Side-chain substitutions in a nanobody directed at a Thiothrix DnaK suppressor-like protein

A largely helical surface that mixes exposed hydrophobic side chains with acidic and basic ones poses a chemical problem: a binder must cover the nonpolar parts while compensating any polar groups that it shields from water. Such a site was presented by the DnaK suppressor protein-like N-terminal domain-containing protein from Thiothrix, and the binder was a nanobody (VHH).

Target sequence: MNNQTRQPATRAELEALETELVKREQKLVADLQGTHDKDLEEQAIERQTDEVWDALLIQTRNELAEVRAALLRLQ

Starting nanobody sequence: QLQLVESGGGLVQAGGSLRLSCTASGSYTNIGWFRQGPGKEREFVAVILVDVDFTYYVDSVKGRFTISRDNAKNTLYLQMNSLKSEDTAVYYCAAQGPDGDSRFYWGKGTRVTVSS

Predicted complex (target, then binder):
């Protein structure tokens, strides 16, 4: 039994993944709304970090849309 | 007062491997690695978003570097394989503390030199 990872995703697996992706999206949104009134040195580092978090948020939302589309096909 | 202590830097030949360690004195929500090469600005390398168990890497190190944790030792690792001269840098461990603390805490850095 060595090909298990190539099986189509089940409804239960897709629902678990959707839950995980929603949590990740919520985490990234919260982190991006971080503190105000930071000093200039902290702002430069935070700008770089925000760019990374923004890219991750977009990727997460795309994956979430794909999972939700797959769930609709299992109806 | 989250304190971060890096170790494991050194001199390595191109194509070689090195593992960096970072021990944290307390709790954190996000932890990862940044680096600063000669004459360059500090740049992102990799991060773990602990709350959601997710890792992310800058494109230039994907497939070569692996970030991981040993929770029992409160230690973060960066396994660096297939090293290139452009990986030469001071590597910094960085973390954000728990709830309500968005401040980044930084280690002093550990130097990695990749010789050709």
């Amino acid at each position: 039994m060595n090909n298990q990872t190539r099986q189509p995703a089940t409804r239960a697996e897709l629902e678990a993944l959707e839950t995980e992706l929603v949590k990740r999206e919520q985490k990234l949104v919260a982190d991006l709304q971080g503190t105000h009134d930071k000093d200039l040195e902290e702002q430069a580092i935070e700008r770089q970090t925000d760019e990374v978090w923004d890219a991750l948020l977009i990727q997460t939302r795309n994956e979430l849309a794909e999972v939700r589309a797959a769930l609709l096909r299992l109806q | 007062q989250l304190q971060l202590v890096e170790s494991g830097g050194g001199l390595v030949q191109a194509g070689g491997s090195l593992r960096l360690s970072c021990t944290a004195s307390g709790s954190y929500t996000n932890i990862g690695w940044f680096r600063q090469g000669p004459g360059k600005e500090r740049e992102f390398v990799a991060v773990i978003l602990v709350d959601v168990d997710f890792t992310y890497y800058v494109d230039s190190v994907k497939g070569r570097f692996t970030i991981s944790r040993d929770n029992a030792k409160n230690t973060l690792y960066l396994q660096m394989n297939s090293l290139k001269s452009e990986d030469t840098a001071v590597y910094y461990c960085a973390a954000q503390g728990p709830d309500g603390d968005s401040r980044f805490y930084w280690g002093k850095g550990t130097r990695v030199t990749v010789s050709s």

Residues were numbered sequentially along each chain, without an antibody numbering scheme. All structures were computed, and the effects on binding were predictions that no experiment had tested.

In the starting model, binder F44, V47, L49, F54 and Y56 covered target V52, W53 and L56, while binder N30, D51 and V52 gathered around target K27. Binder F104 and W106 rested on target T49 and I45, respectively. Each step made one substitution in the current lead, the best design up to that point.

In step 1, binder F54->P was far inferior to the starting design by the score. The phenylalanine had lain against target R24 and L56, and the proline variant could not be placed reliably on the target. Proline removes the aromatic ring and restricts the backbone, and either effect could have been responsible. F54 was kept.

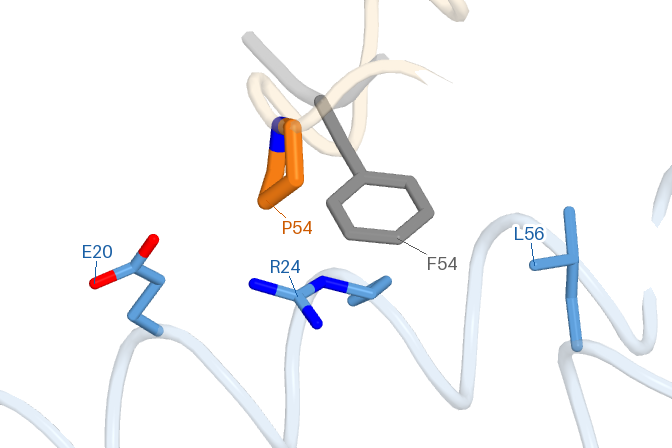
F54->P overlaid on the earlier design's pose near target E20, R24 and L56, with the old side chain gray, the new one orange and target residues blue. In every panel, a dashed line is a polar contact in that particular model; the discussion ignores those that don't recur across predictions.

Step 2, binder Y56->F, proved superior by the score and became the current lead. Both rings contacted target V52 and L56, so removing the hydroxyl probably gave a better match to these nonpolar neighbors. Elsewhere, binder F34 and R42 gained contact with target I45, and binder L49 with target K27, suggesting a small adjustment across the interface.

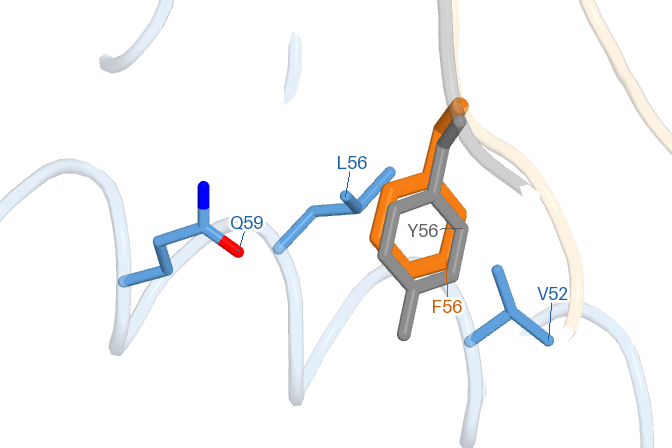
Y56->F with target V52, L56 and Q59.

Binder F54->D, in step 3, gave a far inferior score and was discarded. The ring's contacts with target R24 and L56 gave way to an uncertain binding mode. Although aspartate could in principle pair with arginine, a short carboxylate apparently could not replace a broad hydrophobic surface.

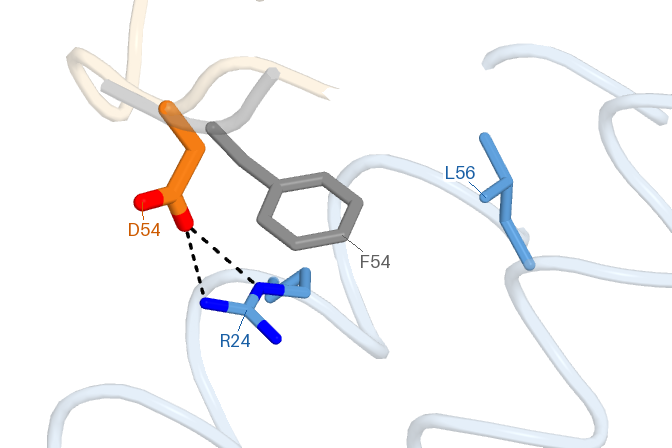
F54->D with target R24 and L56.

Step 4 introduced binder F56->W, which was inferior by the score. Tryptophan still touched target L56 and reached Q59, but left target V52. Hydrogen bonds from binder T29 to target K27 and from the binder F44 backbone to target Q48 also disappeared, as did binder F34's contact with target I45. The larger ring may have unsettled the fit, and F56 stayed.

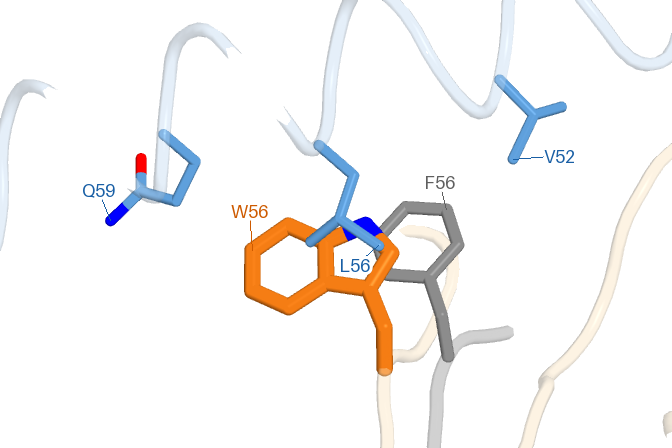
F56->W with target V52, L56 and Q59.

With binder V52->E in step 5, the design was far inferior to the current lead. Valine had nestled against target K23, R24 and K27, whereas the variant had no dependable placement. These basic residues might seem to invite an acid, but their long hydrocarbon stems probably favored a small nonpolar partner.

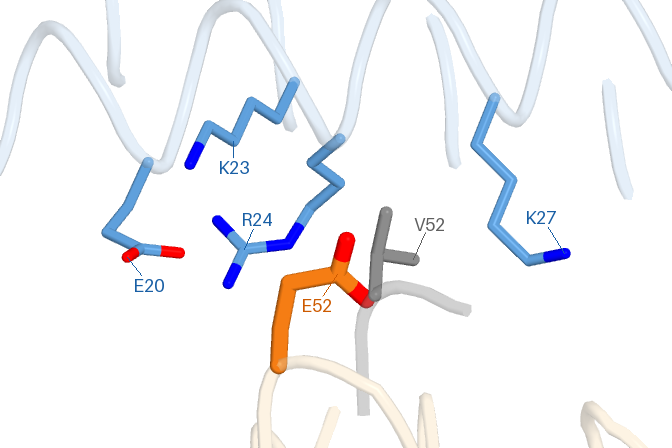
V52->E with target E20, K23, R24 and K27.

Step 6, binder V52->Q, was also far inferior by the score. No credible arrangement replaced valine's packing on target K23, R24 and K27. Because glutamine is neutral, charge alone could not explain both results, and added length or polarity was the likelier cause. Valine was retained.

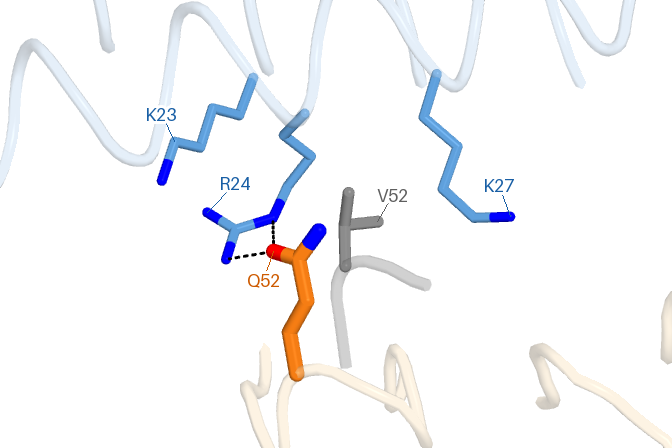
V52->Q with target K23, R24 and K27.

In step 7, binder N30->S scored as inferior and was not adopted. Asparagine, in the first binding loop, had hydrogen-bonded to both target K27 and D31. Serine kept only the K27 bond and touched target W53. Other contacts shifted in both directions: binder F104 reached target W53, for example, while binder F34 and R42 left target I45. Losing the link to D31 plausibly contributed.

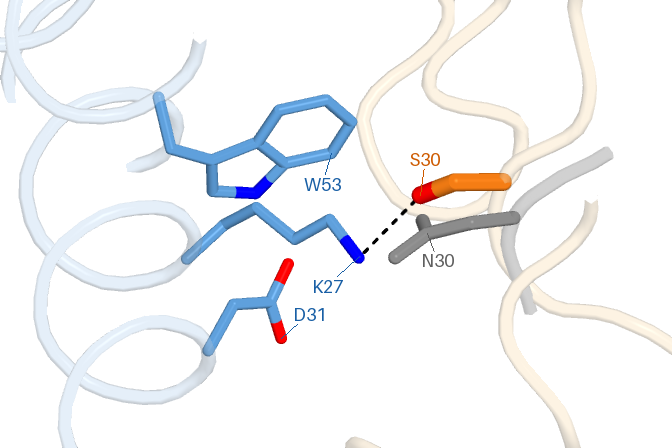
N30->S with target K27, D31 and W53.

Binder T29->G, in step 8, was inferior by a wide margin. Threonine had formed a hydrogen bond with target K27, and with glycine the model found no convincing complex. Glycine also makes a loop more flexible, so the result could not be assigned to the missing bond alone. T29 remained.

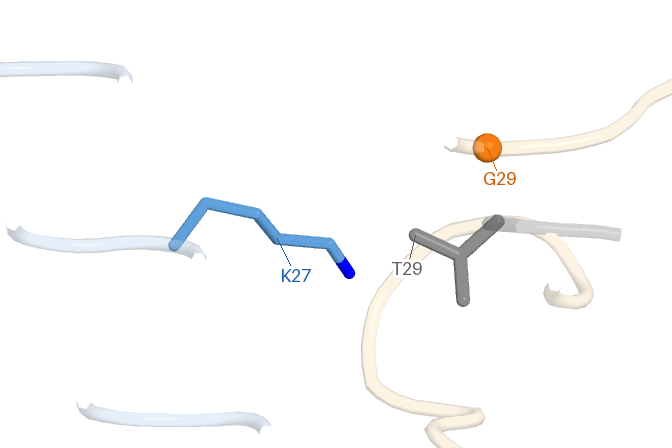
T29->G with target K27.

Step 9 made binder L49->Y, and the score was far inferior. Leucine had fitted against target K27 and W53, but the variant's position on the target was poorly defined. The space probably could not accommodate a longer, rigid ring with a polar tip, and leucine was kept.

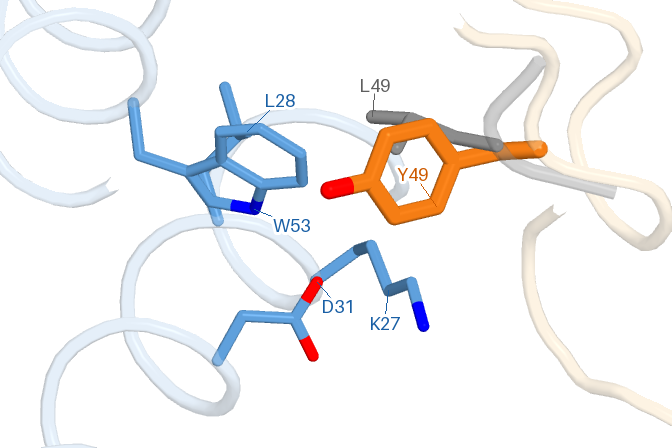
L49->Y overlaid on the earlier design's pose near target K27, L28, D31 and W53.

In step 10, binder N30->R was far inferior by the score and was set aside. Asparagine's bonds to target K27 and D31 had no reliably modeled replacement. Arginine might have paired with D31, but its bulk, or its positive charge beside K27, likely outweighed that possibility.

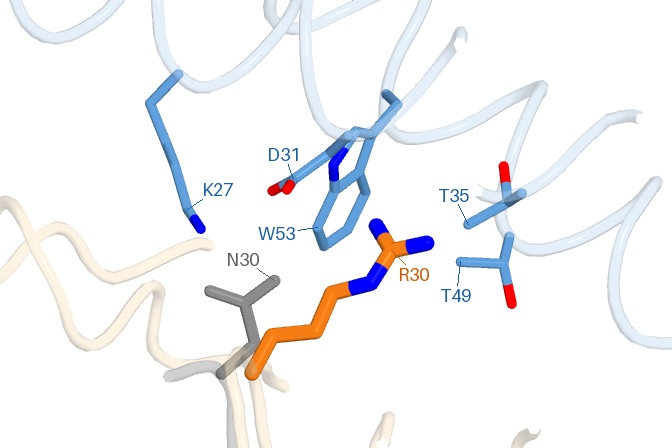
N30->R with target K27, D31, T35, T49 and W53.

Step 11, binder D51->E, left the score essentially unchanged. Either acid formed a salt bridge with target K27, whose flexibility presumably absorbed the extra methylene group. Binder F34 and R42 lost contact with target I45 at little apparent cost. The current lead kept D51.

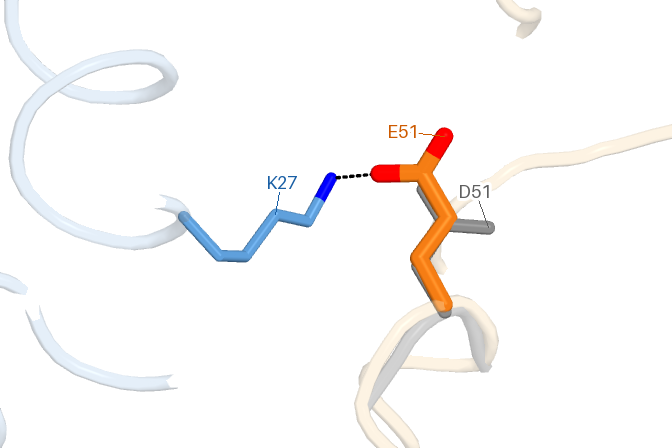
D51->E with target K27.

Binder S102->R, in step 12, was superior by the score and was carried forward. Serine, in the third binding loop, had reached only target G34, touching it and bonding to its backbone. Arginine lay along target G34, T35, H36 and E46, hydrogen-bonded to T49, formed a salt bridge with D50 and shared a main-chain hydrogen bond with T35. Its length and charge appeared to suit this acidic region between loop and helix. Binder D51 and F104 also gained packing against target K27 and I45, respectively.

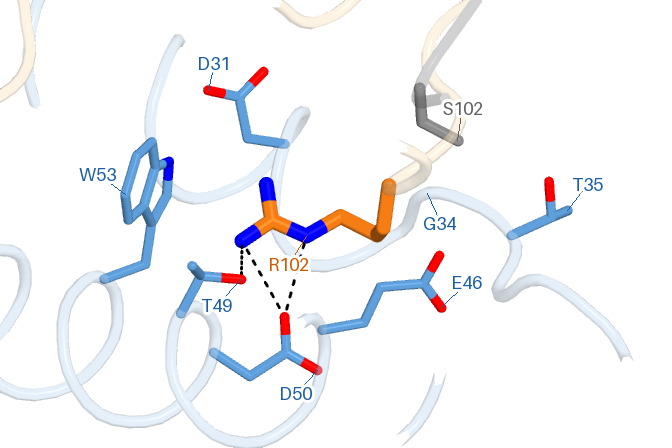
S102->R with target D31, G34, T35, E46, T49, D50 and W53.

In step 13, binder R103->K was about equivalent to the current lead by the score. Both residues only grazed target D37 and E46, so exchanging one positive side chain for another probably changed little. R103 was retained.

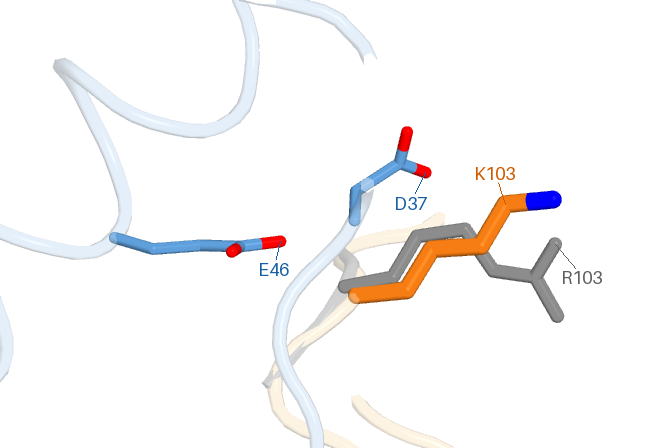
R103->K with target D37 and E46.

Step 14, binder D101->R, gave a superior score and became the current lead. Old and new residues alike made only marginal contact with target T35, while binder T29 lost its bond to target K27 and binder F104 left target I45. The contacts did not explain the gain, although longer-range attraction to the target's acidic residues was a possibility.

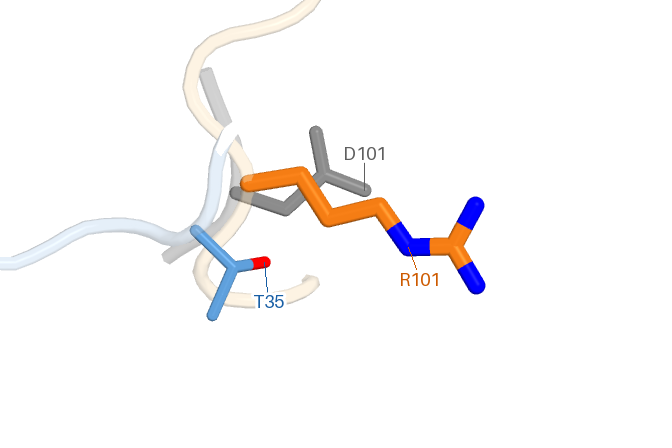
D101->R with target T35.

Binder N30->W, in step 15, was far inferior by the score. Tryptophan leaned on target W53 but gave up the hydrogen bonds to K27 and D31. Despite some new contacts elsewhere, binder D51 lost its salt bridge to target K27, and binder R42 its backbone bond to target Q48. Together with the serine and arginine variants, this suggested that both the size and the bonding pattern of asparagine mattered, and N30 stayed.

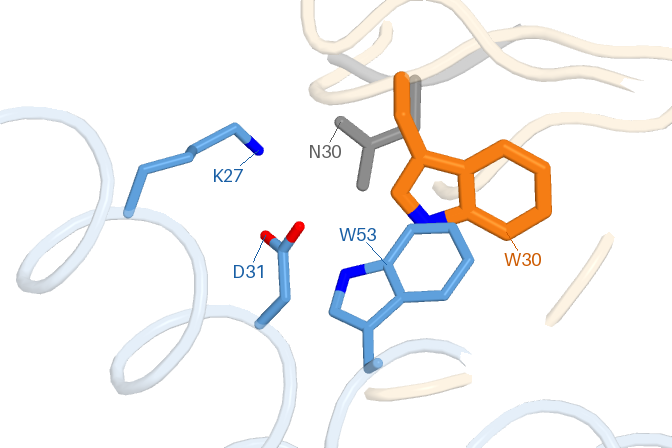
N30->W with target K27, D31 and W53.

Step 16, the binder reversion R102->S, was inferior by the score. Arginine's network, including the bond to target T49 and the salt bridge with D50, vanished, and serine held no consistent contact. Backbone hydrogen bonds from binder G100 to target T35 and from binder R103 to target E46 were also lost. Binder R101 now touched target D31 but apparently could not compensate, and R102 was kept.

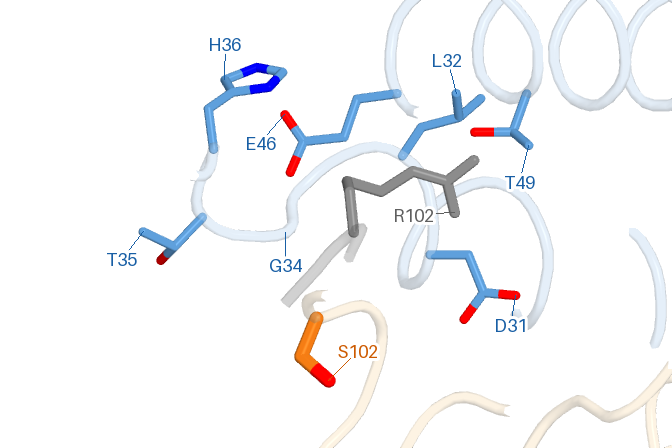
R102->S with target D31, L32, G34, T35, H36, E46 and T49.

In step 17, binder F104->Q produced a far inferior score and was rejected. Phenylalanine had pressed against target T49, which glutamine scarcely reached. Binder F34 and R102 lost packing on target I45 and E46, respectively, and the binder F44 backbone lost its bond to target Q48. The ring may therefore have supported the surrounding interface as well as its own contact.

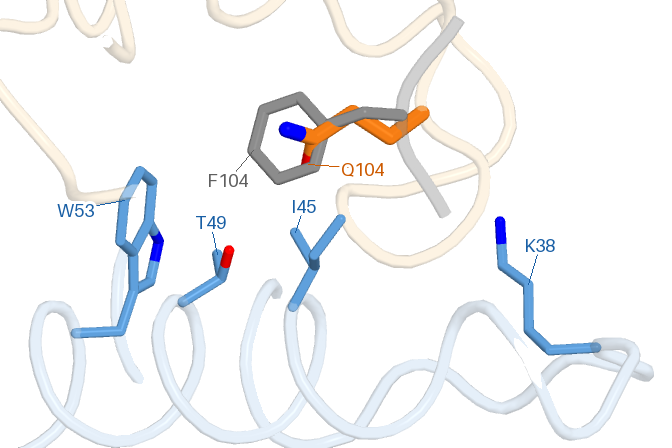
F104->Q with target K38, I45, T49 and W53.

The best design overall was the lead from step 14, which carried Y56->F, S102->R and D101->R. It was far superior to the start by the score, and its interface was predicted with confidence.

Final nanobody sequence: QLQLVESGGGLVQAGGSLRLSCTASGSYTNIGWFRQGPGKEREFVAVILVDVDFTFYVDSVKGRFTISRDNAKNTLYLQMNSLKSEDTAVYYCAAQGPDGRRRFYWGKGTRVTVSS

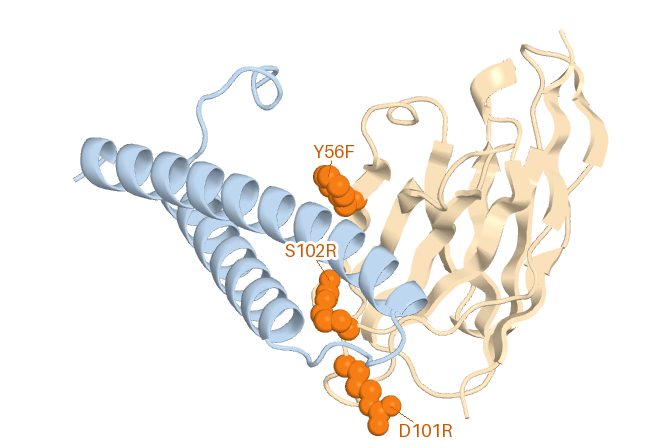
The final complex, with the target pale blue, the binder pale orange and the side chains that differ from the start as orange spheres.

Taken together, the predictions favored a binder that met the target's helices with closely sized hydrophobic side chains. These were binder L49 against target K27, L28 and W53, binder V52 against target K23, R24 and K27, and phenylalanines at binder positions 54, 56 and 104 over target R24, L56, V52 and T49. Binder F34, R42, F44, V47 and W106 also lined the modeled interface but were never varied. Among polar residues, the predictions favored threonine at binder position 29, asparagine at 30 to link target K27 and D31, and arginine at 102 to reach from the target loop to D50. Arginine was also preferred to aspartate at binder position 101, for unclear reasons, while either acid served at 51 and either arginine or lysine at 103.

The changes to avoid, as judged by predicted binding, were polar replacements at binder positions 52, 54 and 104, larger rings at 49 and 56, shorter or bulkier side chains at 30, serine at 102, glycine at 29 and proline at 54. A nearby opposite charge on the target was not sufficient reason to give up a well-fitted hydrophobic contact.